# Shaping an antibody against a hydrogenase subunit D domain protein

The target is the F420-non-reducing hydrogenase iron-sulfur subunit D domain-containing protein from unclassified Theionarchaea.

Target sequence: MSKIVAFVCKWCARTGVELAEYEQFEYPEDFTVIYVNCTGRIDVQLILKTLEKVDGVLICGCHLGDDHYLNGNYKTLKKVLLTKKLLEQMGINPKRLRLEWISSTEAQKFTRITREMKREIDALRNE

Starting antibody Fv, with heavy and light chains each numbered sequentially: VH: EVQLVQSGAEVKKPGSSVKVSCKASGGTSDDYAISWVRQAPGQGLEWMGVISETYRILNYAQKFQGRVTITADESTSTAYMELSSLRSEDTAVYYCARLDFLSDALDYWGQGTLVTVSS VL: NFMLTQPHSVSESPGKTVTISCTRSSGSIDDNPVQWYQQRPGSAPTTVIYEGSKRPSGVPDRFSGSIDSSSNSASLTISGLKTEDEADYYCQSLGDKILSVVFGGGTKLTVL

Here is the predicted structure of the unmutated complex.
């Protein structure tokens, strides 16, 4: 069984995750969800240290594409992209790190993306 | 090497529309957006808008809101900018440029597309 | 949104040093990385400085950038001026909306 940590923004994405749990939209047992105040404060070293202990890291933040975009979410995008390049330099597959945007109403999206990521991580472990 | 190749020059009448294409080759699409910038003769650079299909980003400069439409076709790695209700003041060179998410720089520019609006 | 203000023109002799300023009207110059572009006549702009002070590969080390938080400004410094440096120079940073772009008005550099 893969071990995947999901860092979830508590302001918007948490409501979607909690709605999935409440409505019994199942997501894989492989995921441990950790709620954070701002995903933009998740630094590169935390992601790298987490990947030393688990098979994948998922970061769920608020949507970028509307008029309510927060600087924290753009900072999160930049940090994830930087971390993926560092993983490549270390010979680690960057698909072990994934960033997704989830609103408070997107419970089914959380279920879908976690299942997709589990399949990807399971495939990487079998290589 | 990353390259941005734009469609050719156009001559348009006032009141019409123009659609400029920008085909990207080389590199990966995950870590940048396509920004549109124009430059009237003898004038400075003027930002028009930006698109990233991967991250669902679409923003227009206020000046062009309502007249500009920016789209992308992931299957062909091509972005488009359409400007409607053309006026003589819209005569300019129109550039697409790659906005790099890590540096916030417009690190690669298309060759530019001259659009001339004349009666 | 904010504005980036540059001098309209600067001039200096070959071999000398010129500094082009870029002053931010509101908010802090430190909020977003500042880039500098060189545009020769008839050509697309090219990056000469990014993230305030970094040079892309192929840009000579006589091009340097700096940030002055106290004057809320960025500067492009070109030492050892060559006639080929004669161009328009633009500063740029991201604006308040995601991936919106703010350009300075541009500075025409003349090398006499």

Nothing here is measured: every structure and every change in binding is a model's prediction.

## The light chain and the heavy-chain aromatics

Round 1 makes heavy D30E and light L99I, which in this model appear to improve binding. Heavy E30 grazes target L81 as the aspartate does, and light I99 keeps the packing against target Y74. A new backbone hydrogen bond from light D96 to target N71 may explain the gain. Both replacements enter the incumbent, the best design so far.

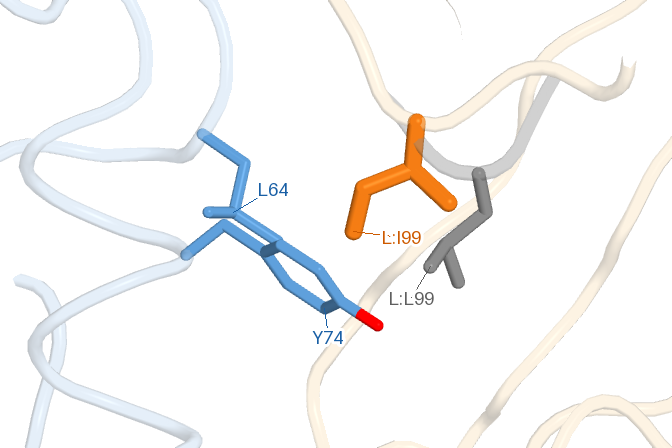
Light L99I beside target L64 and Y74, with the old side chain gray, the new one orange and target residues blue. These views use one predicted model apiece and draw its polar contacts as dashes; the description keeps to bonds found in a majority of the models.

Following heavy Y55I, F101L and D104Y in round 2, predicted binding is greatly reduced. In the incumbent, heavy Y55 and F101 rest on target L77, while heavy D104 hydrogen-bonds to target Y74 and forms a salt bridge with target K78. The variant cannot be placed reliably, so blaming the lost rings or charge is only an inference. The incumbent stays.

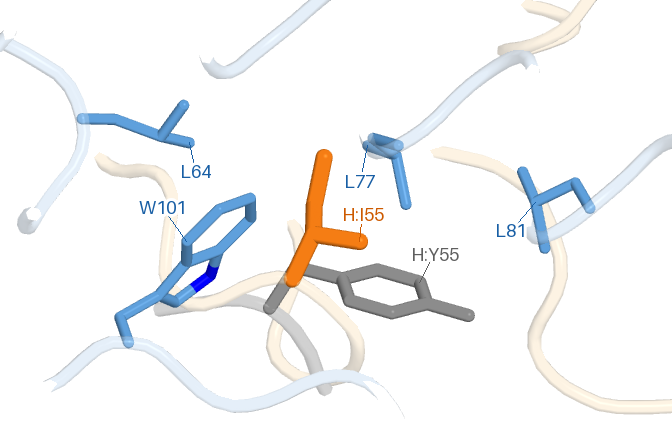
Heavy Y55I, overlaid on the earlier design's pose, with target L64, L77, L81 and W101.

According to the prediction, round 3's heavy F101Y and light I99F make the antibody far worse at holding the target. Both original residues press against target Y74, so larger side chains may crowd it, but there is no trustworthy pose to check. Neither is kept.

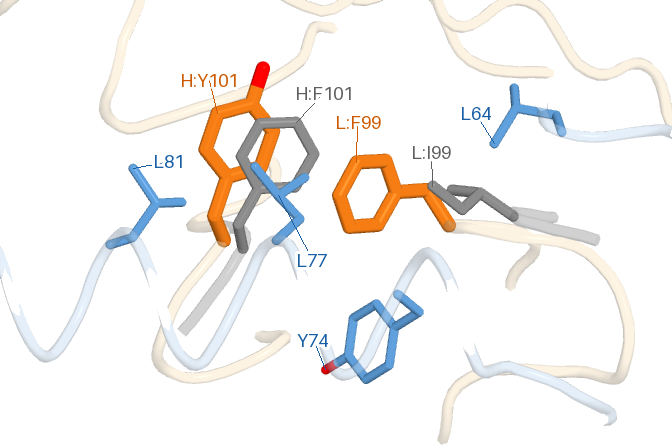
Heavy F101Y and light I99F near target L64, Y74, L77 and L81.

Round 4 tries light L94I and K97N, which appear to leave modelled binding about the same. Their respective contacts with target Y74 and L70 loosen, and heavy F101 loses its backbone hydrogen bond to target Y74. Heavy Y55 gains packing against target L81, perhaps compensating. The incumbent stands.

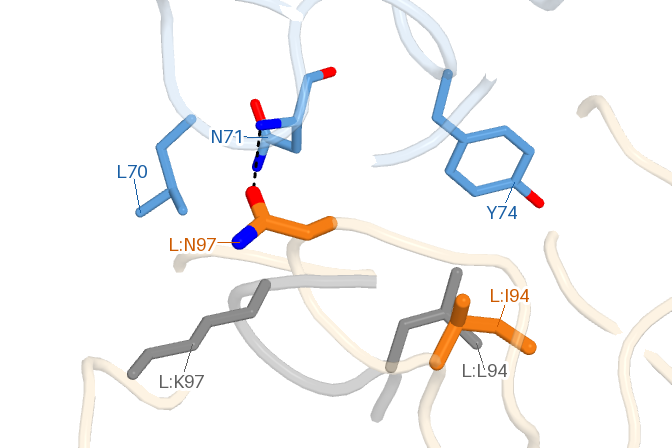
Light K97N and L94I with target L70, N71 and Y74.

## Around the target's lysines

With heavy R56S and D100Y in round 5, predicted binding is enhanced. Heavy R56 lies against target H63 but puts its positive charge near target K109. Serine makes no lasting contact, and plausibly helps by removing that repulsion. Heavy position 100 merely trades a glancing touch of target Y74 for one of target K85. Both replacements carry forward, although heavy F101 loses its backbone bond to target Y74.

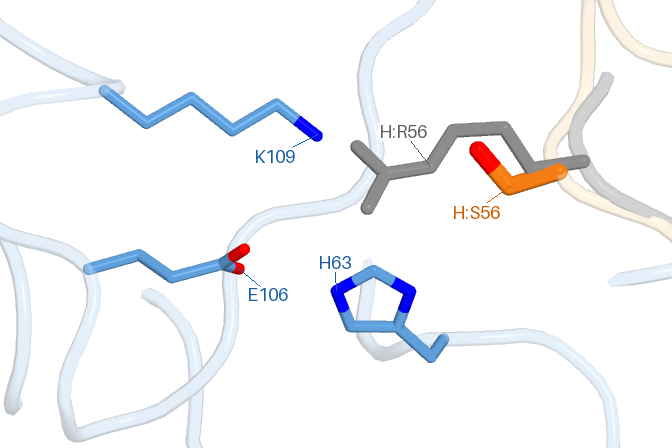
Heavy R56S near target H63, E106 and K109.

Round 6 brings heavy E30S with light K97S and S100N, and the prediction has the antibody holding on about as well as before. The original residues touch the target faintly at most, as do their successors, which may be why little changes. Light I98 gains packing against target L64 and G65 without a net benefit. None is adopted.

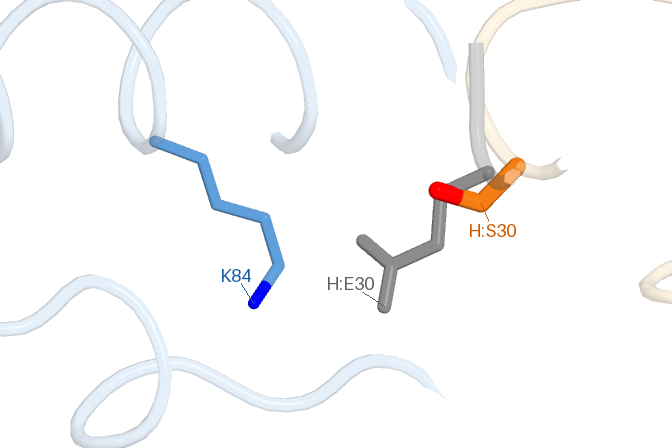
Heavy E30S beside target K84.

In round 7, heavy D31E and S56E with light D30G appear to leave the antibody better at binding in this model. Heavy E31 preserves the aspartate's salt bridge to target K85, and light position 30 has no stable contact either way. The clearest change is a new salt bridge from heavy E56 to target K109. Position 56 has now gone from positive to neutral to negative, with a gain at each step. That suggests charge matching, though neither step is tested alone. All three join the incumbent.

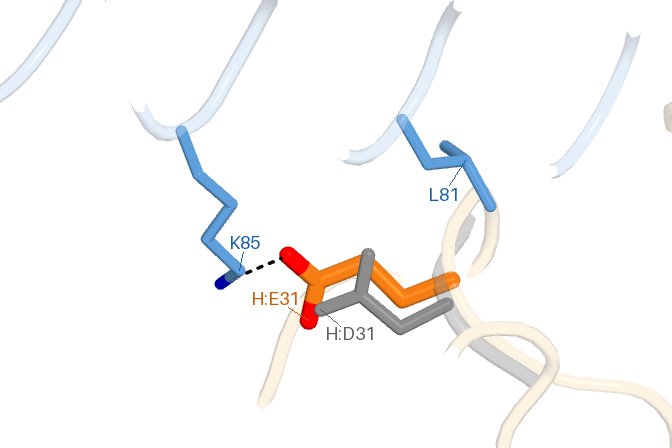
Heavy D31E with target L81 and K85.

After heavy Y100W with light P33Y and L94I in round 8, computed binding is stronger. The replaced residues explain little: heavy W100 has no persistent contact, light Y33 skims target K78 like the proline, and light I94 still rests on target Y74. Elsewhere, heavy E30 gains a salt bridge to target K84 and heavy Y55 gains packing against target L81. These may outweigh heavy E56 coming near the similarly charged target E100. All three replacements are kept.

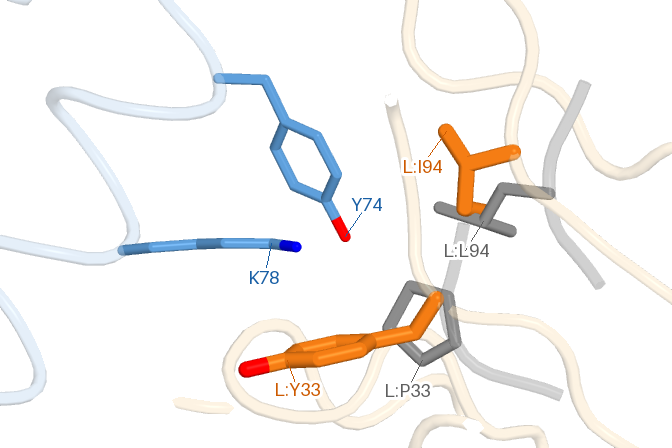
Light L94I and P33Y beside target Y74 and K78.

## The helix face from target Y74 to K85

Round 9's heavy E31W and F101V are predicted to make the antibody much worse at holding the target. Tryptophan lies against target L81 and K84 but cannot form the salt bridge to target K85. Neighboring heavy E30 also loses its bridge and ends up near the acidic target E88. Valine reaches the same target residues as phenylalanine, Y74, L77 and L81, without the backbone bond. Lost charge pairs and a smaller hydrophobic side chain could both contribute. The incumbent remains.

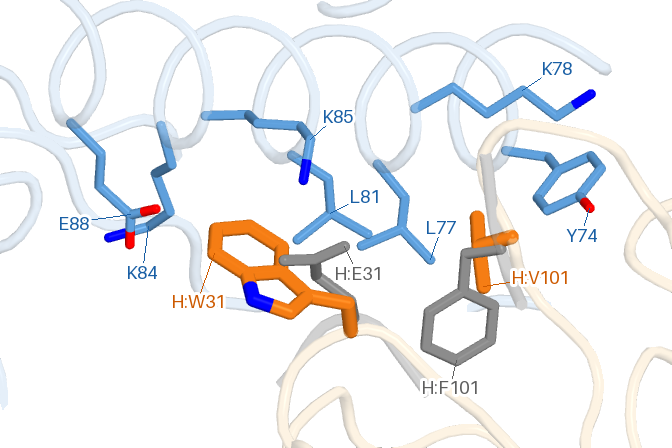
Heavy F101V and E31W along target Y74, L77, L81, K84, K85 and E88.

Round 10 combines heavy E30D, E31G and F101Y, which in this model appear to weaken binding severely. The shorter heavy D30 no longer reaches target K84, and glycine offers target K85 no charge. Heavy Y101 retains target L77 and L81 but loses both packing and backbone bonding to target Y74. Any of these losses could matter, and the variant is dropped.

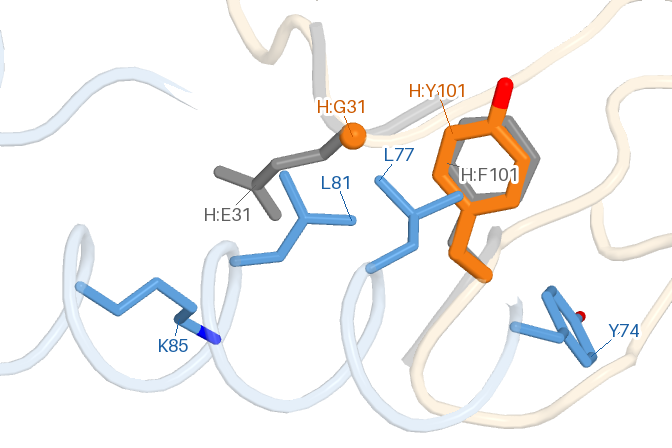
Heavy F101Y and E31G with target Y74, L77, L81 and K85.

Following heavy D104R with light G95Y and I99T in round 11, expected binding falls sharply. Arginine puts a positive charge where aspartate pairs with target K78. Threonine is smaller and more polar than the isoleucine covering target L64 and Y74, and tyrosine adds bulk near target N71. Without a dependable pose, these remain possible causes only. None is retained.

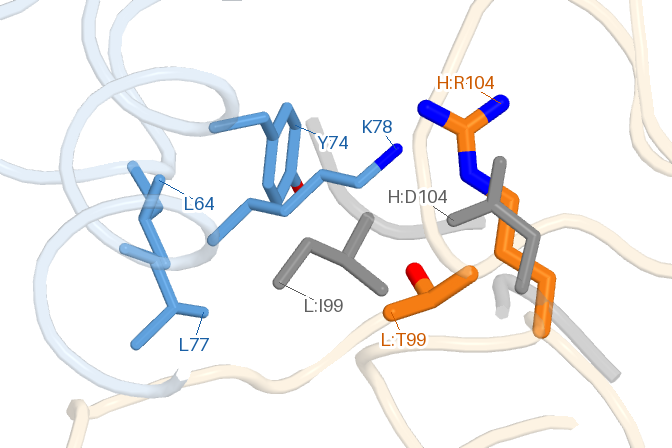
Light I99T and heavy D104R near target L64, Y74, L77 and K78.

## Between the helix and the neighboring strand

According to the prediction, heavy E31D, Y55F and F101W in round 12 make the antibody worse at holding the target. Heavy D31 keeps the bridge to target K85. Heavy F55, like tyrosine, contacts target L77, L81 and L99 and keeps a backbone hydrogen bond with target W101. The tryptophan at heavy 101 preserves the packing but loses the backbone bond to target Y74. Round 5 improves despite that same loss, so the contacts do not settle the cause. The incumbent holds.

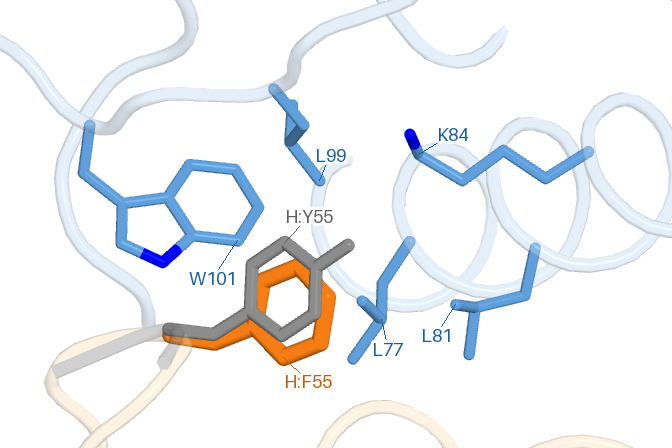
Heavy Y55F among target L77, L81, K84, L99 and W101.

Round 13 introduces heavy Y55I and F101V with light N32Q, and the modelled antibody appears far worse at binding. Heavy I55 keeps target L77 and the backbone bond but loses target L81 and L99. Heavy V101 retains the phenylalanine's contacts, and light Q32 just brushes target N71. Smaller branched side chains probably cover this hydrophobic surface less fully than rings do. The variant is set aside.

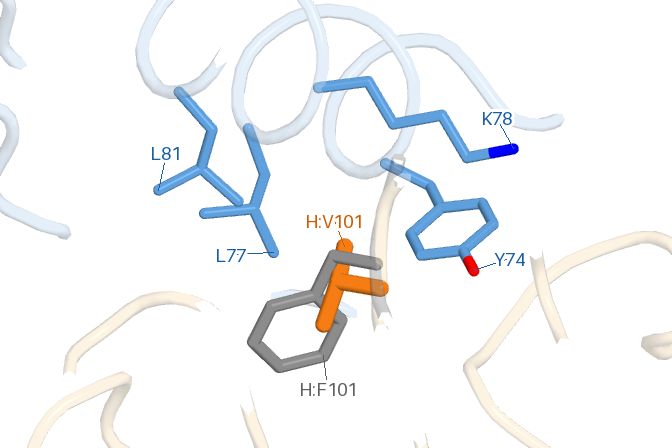
Heavy F101V with target Y74, L77, K78 and L81.

With heavy E31G and Y55F in round 14, predicted binding is reduced. Glycine gives up the salt bridge to target K85, and heavy F55 this time loses target L99. Packing also disappears between heavy E30 and target L81, and between light I99 and target L64. The cost may be spread over several sites, and neither replacement is kept.

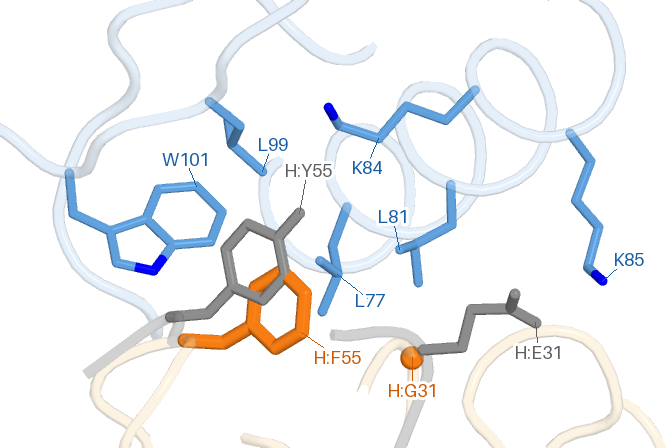
Heavy Y55F and E31G near target L77, L81, K85, L99 and W101.

## Target Y74 and K78

Round 15's heavy D104M and light N32W make the antibody's predicted grip much weaker. Methionine rests against target Y74 but supplies neither the hydrogen bond to it nor the salt bridge to target K78. Light W32 gains packing against target N71 and Y74, and light Y33 hydrogen-bonds to target K78. However, heavy F101 and light I94 lose their packing against target Y74, and light I99 loses target L64. The new contacts seem to displace more useful ones, and the incumbent is unchanged.

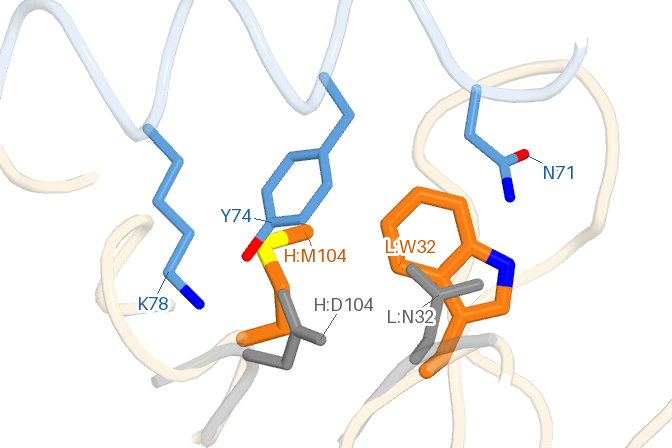
Heavy D104M and light N32W with target N71, Y74 and K78.

## The whole interface

The best design is the incumbent from round 8, combining rounds 1, 5, 7 and 8. It is predicted to bind far better than the start, with a confidently modelled interface.

Final sequence: VH: EVQLVQSGAEVKKPGSSVKVSCKASGGTSEEYAISWVRQAPGQGLEWMGVISETYEILNYAQKFQGRVTITADESTSTAYMELSSLRSEDTAVYYCARLWFLSDALDYWGQGTLVTVSS VL: NFMLTQPHSVSESPGKTVTISCTRSSGSIGDNYVQWYQQRPGSAPTTVIYEGSKRPSGVPDRFSGSIDSSSNSASLTISGLKTEDEADYYCQSIGDKIISVVFGGGTKLTVL

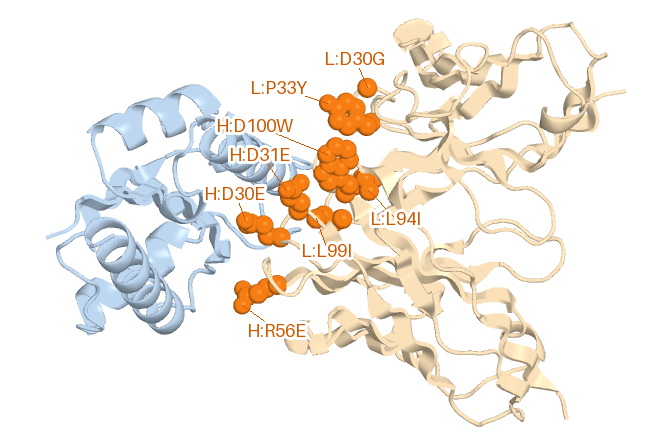
The final complex, with the target pale blue, the antibody pale orange and side chains that differ from the start as orange spheres.

The predictions favor a hydrophobic center bordered by acids, although no replacement is tested alone. In the center, they favor tyrosine at heavy 55 and phenylalanine at heavy 101 over target L77 and L81, with heavy L102 alongside on target L81 and L82. Aliphatic side chains at heavy 57 and light 94 and 99 together cover target L64 and Y74.

Around that center, they favor an acid for each of these target lysines: heavy D104 for K78, heavy E30 for K84, heavy E31 for K85 and heavy E56 for K109. They argue against placing positive charge near target K109, giving up those salt bridges for extra packing, and replacing heavy Y55, F101 or D104. Every variant that alters one of those three is predicted to bind worse, even when one aromatic ring stands in for another.